Client: The target is a monooxygenase component from Pseudomonadota.

Target sequence: MSSVPSPSFDAPYFRHALGRFATGVTVVSMAMPDGTPIGVTVSSFNSVSLDPPLVLWSLAQKSSSLELFRACERYVVNVLSAGQIALARRFATGITTERFKGLPMTHAPDGTPMLTGCAAWFECGNRAQYAEGDHLIMVGRVLHCGHTDAAPLVFHAGGFDLTPAAQRQD

Starting minibinder: NWIDSLSPEEKEEAVAYYYPLMLEKVKEQKAGVELSKEDFRIFFLSLDGFDPDNPASLENLWYYILINMQ

Predicted structure:
Amino acid sequence: MSSVPSPSFDAPYFRHALGRFATGVTVVSMAMPDGTPIGVTVSSFNSVSLDPPLVLWSLAQKSSSLELFRACERYVVNVLSAGQIALARRFATGITTERFKGLPMTHAPDGTPMLTGCAAWFECGNRAQYAEGDHLIMVGRVLHCGHTDAAPLVFHAGGFDLTPAAQRQD
Amino acid sequence: NWIDSLSPEEKEEAVAYYYPLMLEKVKEQKAGVELSKEDFRIFFLSLDGFDPDNPASLENLWYYILINMQ
């Protein structure tokens, strides 16, 4: 039997291979102990389990928000819609405590800060964290969730793509 | 794609050209990240669709780096 060739690889080759996998884009939001909302843009969200309902995402160990997300009781994963590229950019840069200032926002059923207008959202208990290499894997127990018919924002090959618009059904 | 068409030497020349431009973005946006040349090199050389003739390519690379450094 033959196998596919797999020469040794370097970090750019690995990063390129990872980039061939299209993802959604999320902002993970929480309240600081003083109530200040914060959030961070990540593209690492995925499902884990239906029973119990679990999701995951990962956060770089050198992230300025790492200890806040490690210690929080709850967070919301906000799945951005195709029209929210500006929010994806906003939550990827700047001063962490300034990112929510002036934005419309709301709260999930257990009070966790969240964005409006997203394609979906998951309010999670902070169930488990696993350090693996240069990231912390975050496992969330989904307490509440919701969704809309908004087309989700797609991230692929280092760029934002729009999901093709769904045709209206009669 | 353009990056795949470059020789190893041309790839390093491109990194040397674009890295200082990216550092200007870090300062302008007060991003609070320390972007090493090696980190930049990894992201830059991993790109599938960088187009040196499209001004948006550098802007897209900036957000690619920021999102993936989280």
């Amino acid at each position: 039997m033959s196998s596919v060739p797999s020469p040794s690889f370097d970090a750019p080759y690995f990063r390129h291979a990872l980039g061939r996998f299209a993802t959604g884009v999320t902002v993970v939001s929480m309240a600081m102990p003083d109530g200040t909302p914060i959030g961070v843009t990540v593209s690492s969200f995925n499902s884990v389990s239906l029973d119990p309902p679990l999701v995951l995402w990962s956060l770089a160990q050198k992230s300025s928000s790492l200890e806040l997300f490690r210690a929080c009781e709850r967070y919301v994963v906000n799945v951005l819609s195709a029209g929210q590229i500006a929010l994806a950019r906003r939550f990827a840069t700047g001063i962490t405590t300034e990112r929510f200032k002036g934005l419309p926002m709301t709260h999930a059923p257990d009070g966790t800060p969240m964005l409006t207008g997203c394609a979906a959202w998951f309010e999670c208990g902070n169930r488990a964290q696993y350090a693996e290499g240069d990231h912390l894997i975050m496992v969330g127990r989904v307490l509440h969730c919701g969704h809309t018919d908004a087309a989700p924002l797609v991230f692929h090959a280092g760029g934002f793509d729009l999901t093709p618009a769904a045709q209206r059904q009669d | 794609n353009w990056i795949d068409s470059l020789s190893p030497e041309e790839k390093e020349e491109a990194v040397a050209y674009y890295y200082p431009l990216m550092l200007e973005k870090v300062k302008e946006q007060k991003a609070g990240v320390e972007l090493s040349k090696e980190d930049f090199r990894i992201f830059f050389l991993s790109l599938d669709g960088f187009d040196p003739d499209n001004p948006a390519s550098l802007e897209n690379l900036w957000y690619y780096i920021l999102i993936n450094m989280q």

All structures and outcomes here come from computation, with nothing measured by experiment.

What does D48L do?

Consultant: Predicted binding is about the same, so the starting design remains the current lead. In a binder loop, Asp48 touches target His16 and forms a salt bridge with Arg20. Leucine loses the bridge but lies against both residues and target Ala157, so nonpolar contact may offset the lost charge pair.

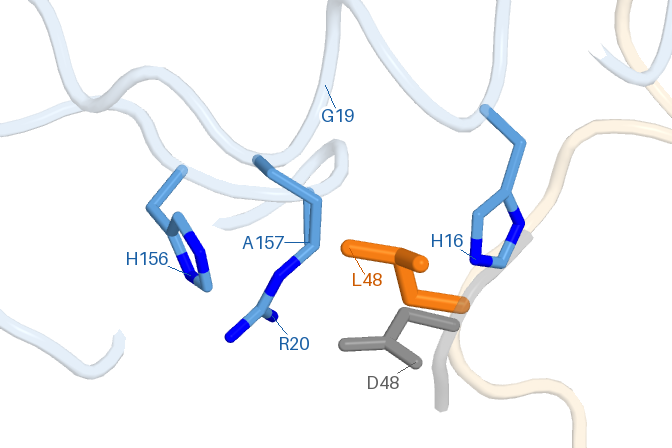
D48L is shown near target His16, Arg20 and Ala157, with the old side chain gray, the new one orange and target residues blue. The close-ups each come from a single predicted structure, whose polar contacts are dashed; some don't hold up in repeat predictions, and the text doesn't count them.

Client: How about N68M?

Consultant: Predicted affinity increases, making this the current lead. Binder position 68, in helix 3, trades a hydrogen bond to target Arg15 for contact with target Phe155. Methionine's flexible, nonpolar side chain plausibly suits that aromatic ring.

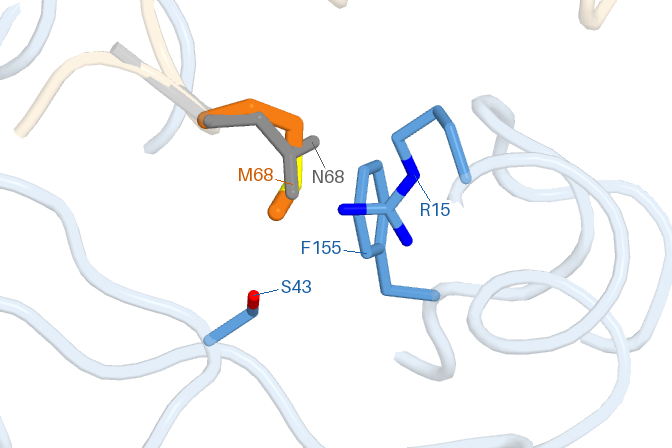
N68M is shown with target Arg15, Ser43 and Phe155.

Client: And I67G, next door?

Consultant: Predicted binding is far weaker, and Ile67 stays. This binder residue rests against target Thr41 and Phe155, whereas the glycine variant cannot be placed reliably on the target. Glycine removes the hydrophobic side chain and may also loosen the helix.

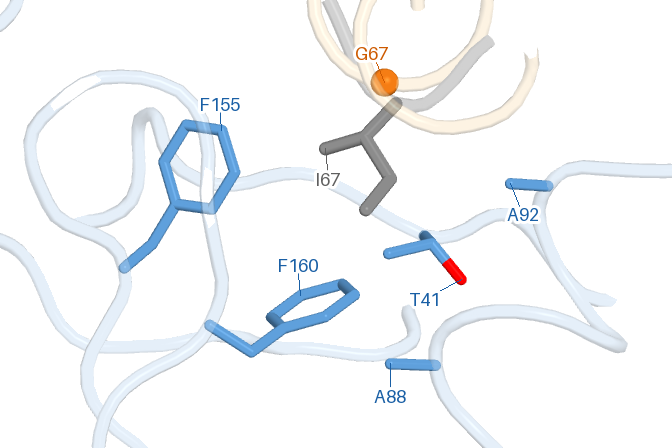
I67G is shown with target Thr41, Phe155 and Phe160.

Client: What happens with Q29D?

Consultant: Predicted binding is stronger, and the replacement is carried forward. Gln29, in binder helix 1, only grazes target Thr93 and Gly94. Aspartate hydrogen-bonds to the Gly94 backbone, a good match for a short carboxylate. Binder Ala31 also meets Gly94, and binder Asn60 gains a hydrogen bond to target Arg89.

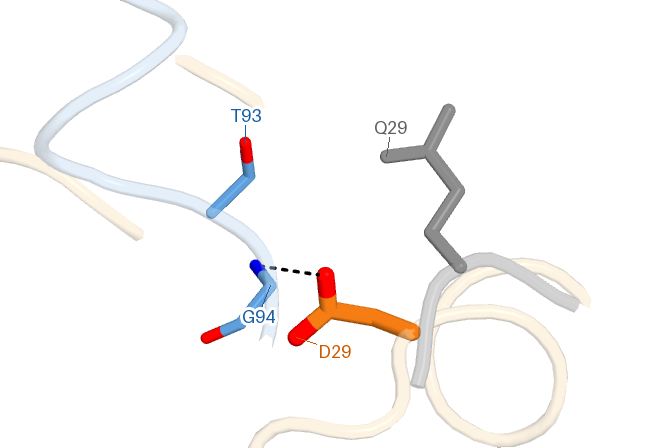
Q29D is shown beside target Thr93 and Gly94.

Client: What about the pair A31Y+M69Y?

Consultant: Predicted affinity decreases, so the current lead stands. Binder loop position 31 switches from target Gly94 to Thr93, while position 69 in helix 3 goes from skimming target Ala60 to contacting Lys62. New hydrogen bonds form elsewhere, but binder Asn60 loses its bond to target Arg89, and binder Tyr63 leaves Thr93. This step cannot separate the two replacements' effects.

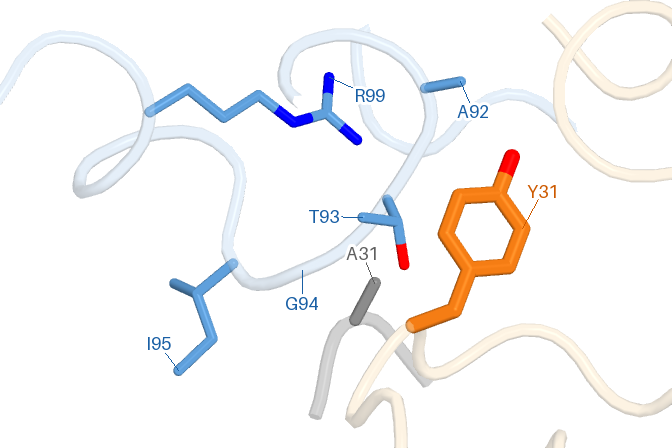
A31Y is shown with target Ala92, Thr93 and Gly94.

Client: How does Y64Q fare?

Consultant: It gives weaker predicted binding and is set aside. Tyr64, in binder helix 3, hydrogen-bonds to target Arg15 and lies against Phe155 and Gly158. Glutamine keeps only Gly158, and its new bond to that backbone apparently cannot make up for the ring and hydroxyl.

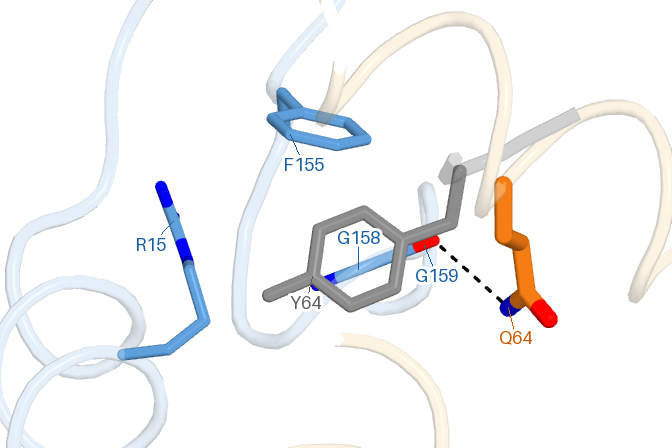
Y64Q is shown with target Arg15, Phe155 and Gly158.

Client: And K37E?

Consultant: Predicted affinity decreases, so the binder keeps Lys37 in helix 2. Neither side chain touches the target consistently, and the contacts do not explain the result.

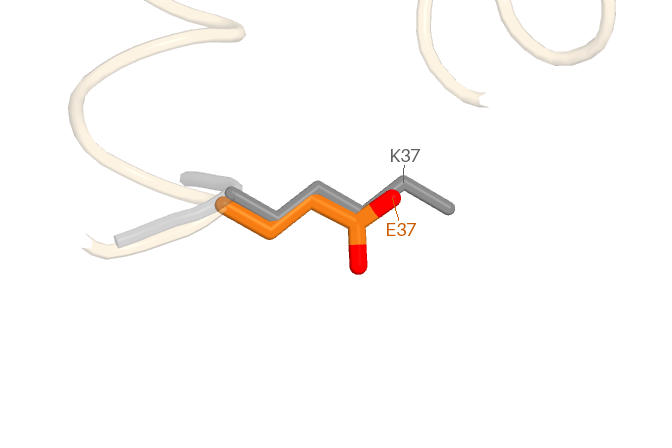
K37E is shown with no target residue near enough to draw.

Client: What does G32E do?

Consultant: Predicted binding becomes stronger, and this is now the current lead. Binder Gly32, in a loop, has no lasting contact. Glutamate hydrogen-bonds to target Ser64 and Thr96, including the Thr96 backbone, and lies along Ile95. These gains seem to outweigh binder Asp29 and Ala31 leaving target Gly94, and binder Ile42 leaving target Arg15, which binder Met68 now touches.

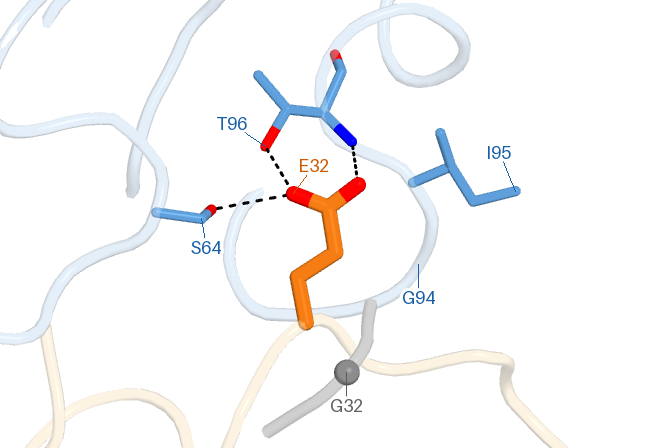
G32E is shown with target Ser64, Ile95 and Thr96.

Client: How about I67W?

Consultant: Predicted affinity decreases sharply, and isoleucine is retained. Tryptophan keeps target Thr41 and Phe155 and adds Ala88 and Phe160, while binder Asn60 loses its bond to target Arg89. The bulky ring may crowd the site despite touching more of it. Together with glycine, this suggests a need for a medium-sized hydrophobic residue.

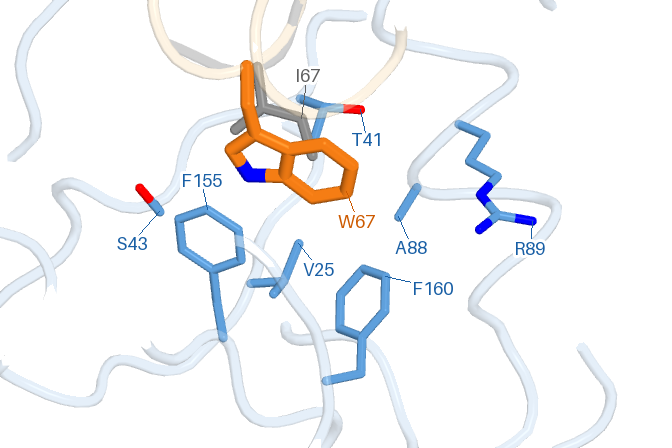
I67W is shown with target Thr41, Ala88, Phe155 and Phe160.

Client: What comes of S46R?

Consultant: Predicted binding is much weaker, so Ser46 stays. This small residue in binder helix 2 nestles against target Pro12, Arg15 and His16. Arginine contacts only His16, the binder shifts, and its Glu32 loses some contacts. A long, positive side chain probably fits poorly so close to an arginine-bearing target helix.

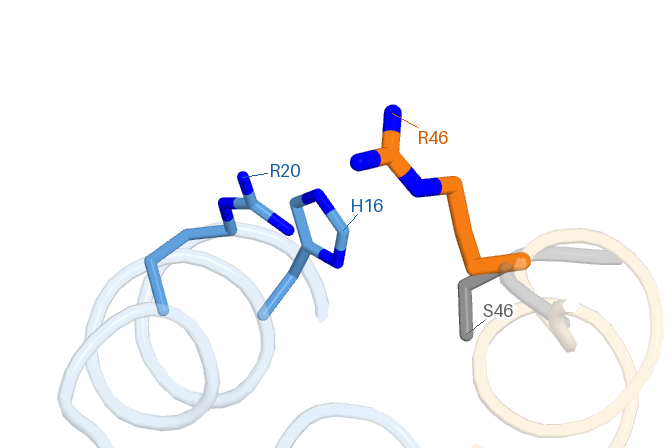
S46R is shown near target His16 and Arg20, with the old binder laid onto the new pose.

Client: And E32V?

Consultant: There is a large decrease in predicted affinity, and the current lead is unchanged. Valine merely brushes target Ser64, giving up glutamate's hydrogen bonds and its contacts with Ile95 and Thr96. It appears to lack both the reach and the polarity for this site.

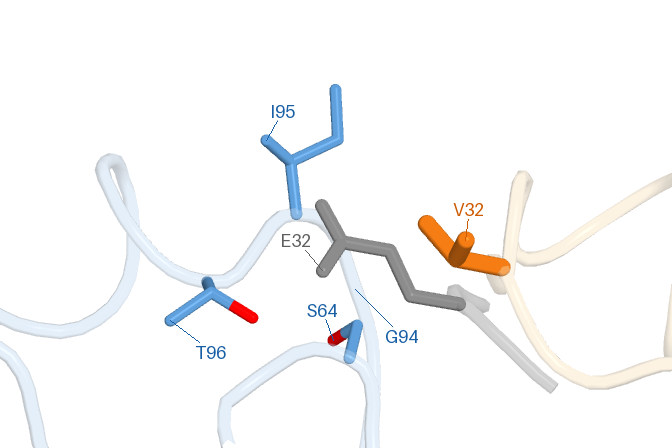
E32V is shown with target Ser64, Ile95 and Thr96.

Client: What about E32D at the same position?

Consultant: Predicted binding is weaker, though the drop is smaller than with valine. Aspartate keeps the hydrogen bond to target Ser64 but loses Ile95 and Thr96. Since the charge is the same, glutamate's extra length probably matters, and the binder keeps it.

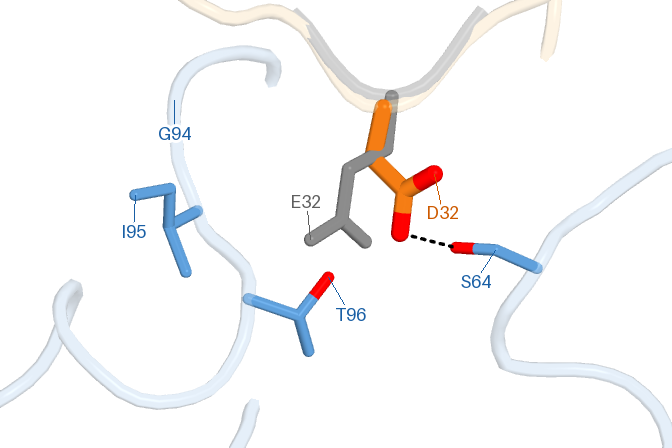
E32D is shown beside target Ser64, Ile95 and Thr96.

Client: How does M68D turn out?

Consultant: Predicted affinity decreases greatly, so Met68 remains in the binder. Aspartate forms a salt bridge with target Arg15 but loses Phe155. Both asparagine and aspartate trail methionine here, suggesting that covering the aromatic ring is worth more than a polar bond to the arginine.

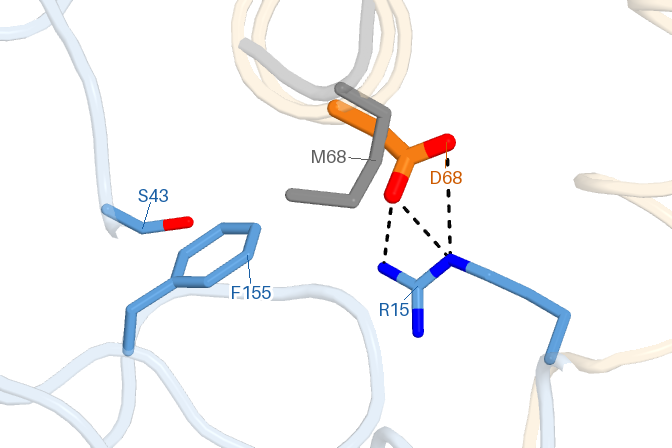
M68D is shown with target Arg15, Ser43 and Phe155.

Client: What does Q70L do at the binder's C-terminus?

Consultant: Predicted binding is far weaker, and glutamine stays. Both residues touch target Val40 and bond backbone to backbone with Ala60, and leucine adds target Thr41 and Ala92. Elsewhere, binder Asp29 gains contacts, but binder Lys30 and Glu32 leave target Ile95, and Glu32 loses its bond to the target's Thr96 backbone. Those losses may account for the decline.

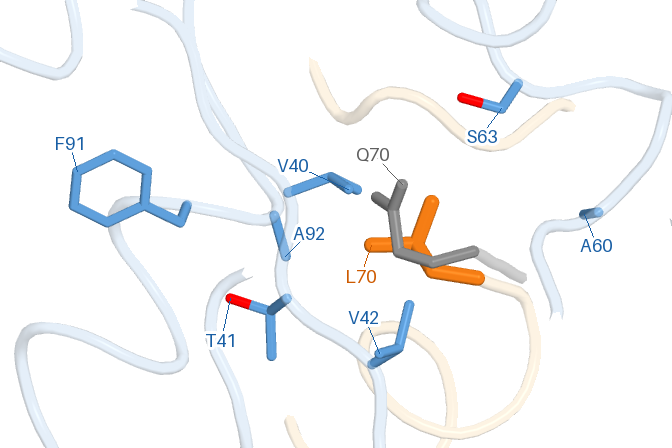
Q70L is shown with target Val40, Thr41, Ala60 and Ala92.

Client: And L66E?

Consultant: Predicted affinity decreases steeply, so the replacement is dropped. Like Leu66 in binder helix 3, glutamate lies against target Ala92 and Thr93, and it adds a hydrogen bond to Thr93. The contacts alone do not explain the loss, though partly burying a charge could be costly.

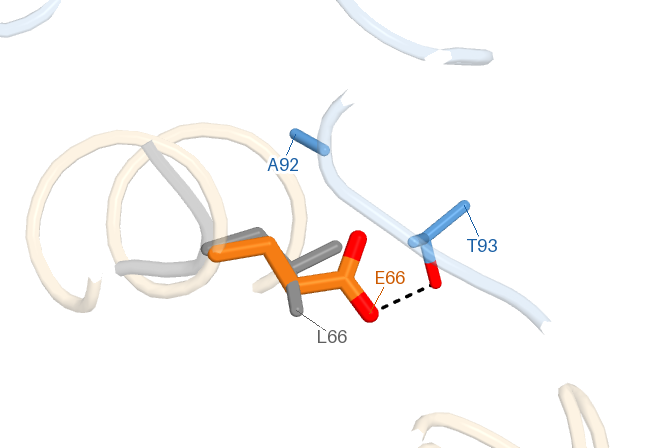
L66E is shown beside target Ala92 and Thr93.

Client: How about K30Q?

Consultant: Predicted binding is essentially unchanged, and the current lead keeps Lys30. Either side chain in this binder loop leans on target Ile95, so the positive charge seems unimportant.

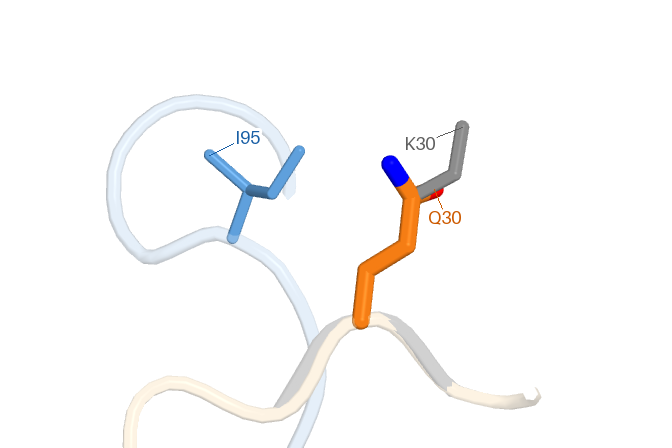
K30Q is shown beside target Ile95.

Client: What happens with A31Y+L66A?

Consultant: Predicted affinity increases, and the pair enters the current lead. Binder Ala31 only skims target Thr93 and Gly94, whereas tyrosine settles against Thr93. Binder Ala66 keeps target Ala92 but gives up Thr93. Binder Asp29 and Trp62 now also meet Thr93, and Asp29 regains its bond to Gly94, although binder Asn60 and Ile67 lose target Arg89 and Thr41, respectively. Alanine may make room for tyrosine, but neither replacement appears alone, so the credit belongs to the pair.

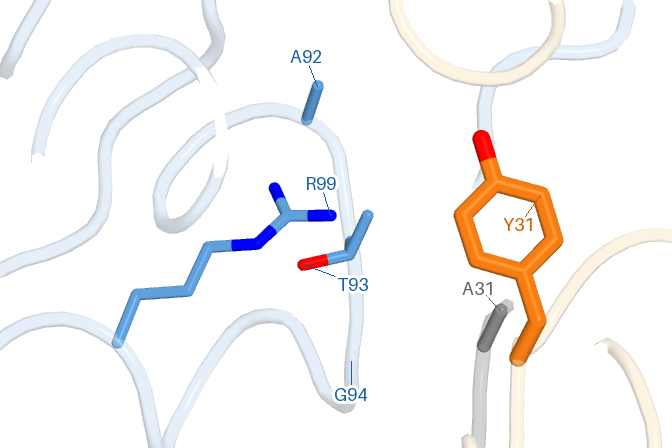
A31Y is shown near target Ala92, Thr93 and Gly94.

Client: And D29P?

Consultant: Predicted binding is weaker, so the binder keeps Asp29. Proline loses both the contact with target Thr93 and the hydrogen bond to the Gly94 backbone. Its side chain cannot accept that bond and may also distort binder helix 1.

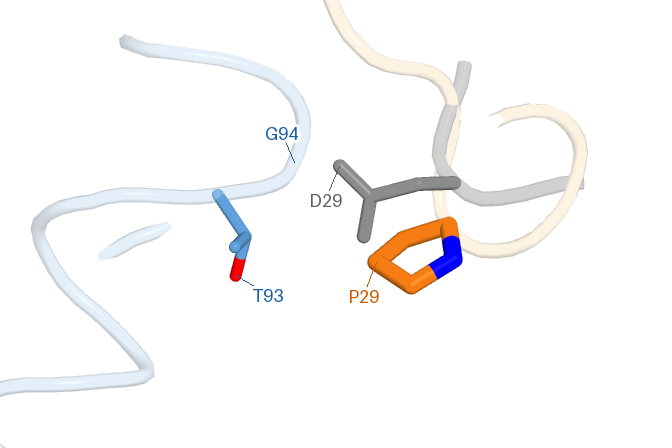
D29P is shown with target Thr93 and Gly94.

Client: What does Q70L do on the current lead?

Consultant: Predicted affinity decreases, though less than in the earlier step, and Gln70 stays. Here the binder's glutamine touches target Thr41 and hydrogen-bonds to the Ala92 backbone. Leucine touches both and keeps the backbone link to target Ala60, but lacks the bond to Ala92, which may be the cost.

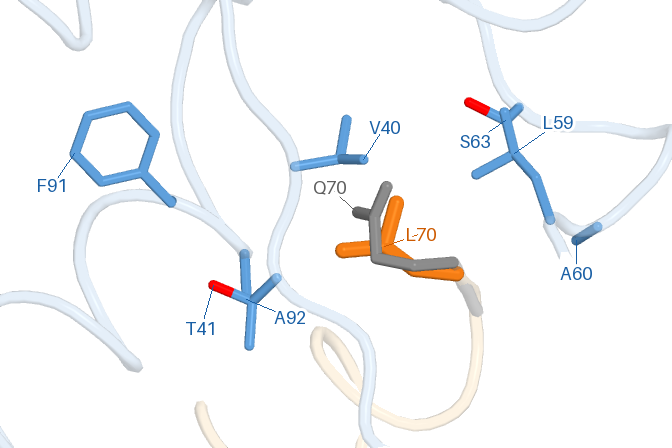
Q70L is shown near target Thr41, Ala60 and Ala92.

Client: Which design ranks highest overall?

Consultant: The one carrying Q29D+A31Y+G32E+L66A+N68M. Its predicted binding is far stronger than the starting design's, and its interface is modelled with confidence.

Final sequence: NWIDSLSPEEKEEAVAYYYPLMLEKVKEDKYEVELSKEDFRIFFLSLDGFDPDNPASLENLWYYIAIMMQ

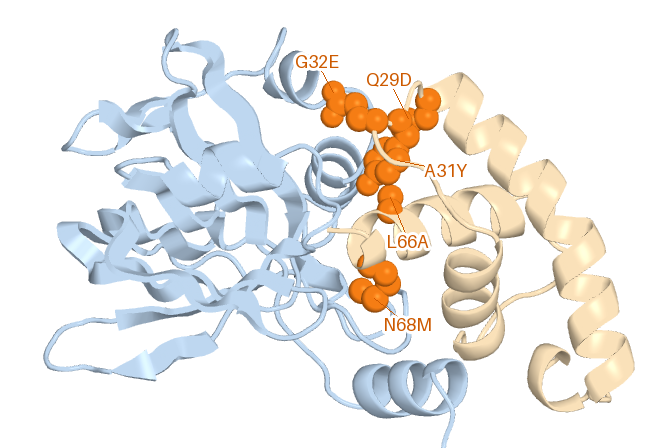
The final complex shows the target in pale blue and the binder in pale orange, with side chains that differ from the start as orange spheres.

Client: So what does this target want from a binder?

Consultant: The predictions favor hydrophobic cover for target Phe155, supplied by binder helix 3: medium-sized Ile67, aromatic Tyr64 and flexible Met68. They also favor two binder carboxylates, with Asp29 bonding to the target's Gly94 backbone and the longer Glu32 spanning target Ser64 and Thr96. Binder Tyr31 and Ala66 are favored together around target Ala92 and Thr93, as are small Ser46 against the target's Pro12 to His16 stretch and polar Gln70 at the binder's end.

Binder positions 30 and 48 tolerate the replacements tried. The predictions argue against negative charge at 37, 66 or 68, glycine or tryptophan at 67, glutamine at 64, arginine at 46, proline at 29, leucine at 70 and shorter side chains at 32. Extra contacts alone are a poor guide, since several variants gain them while predicted affinity decreases.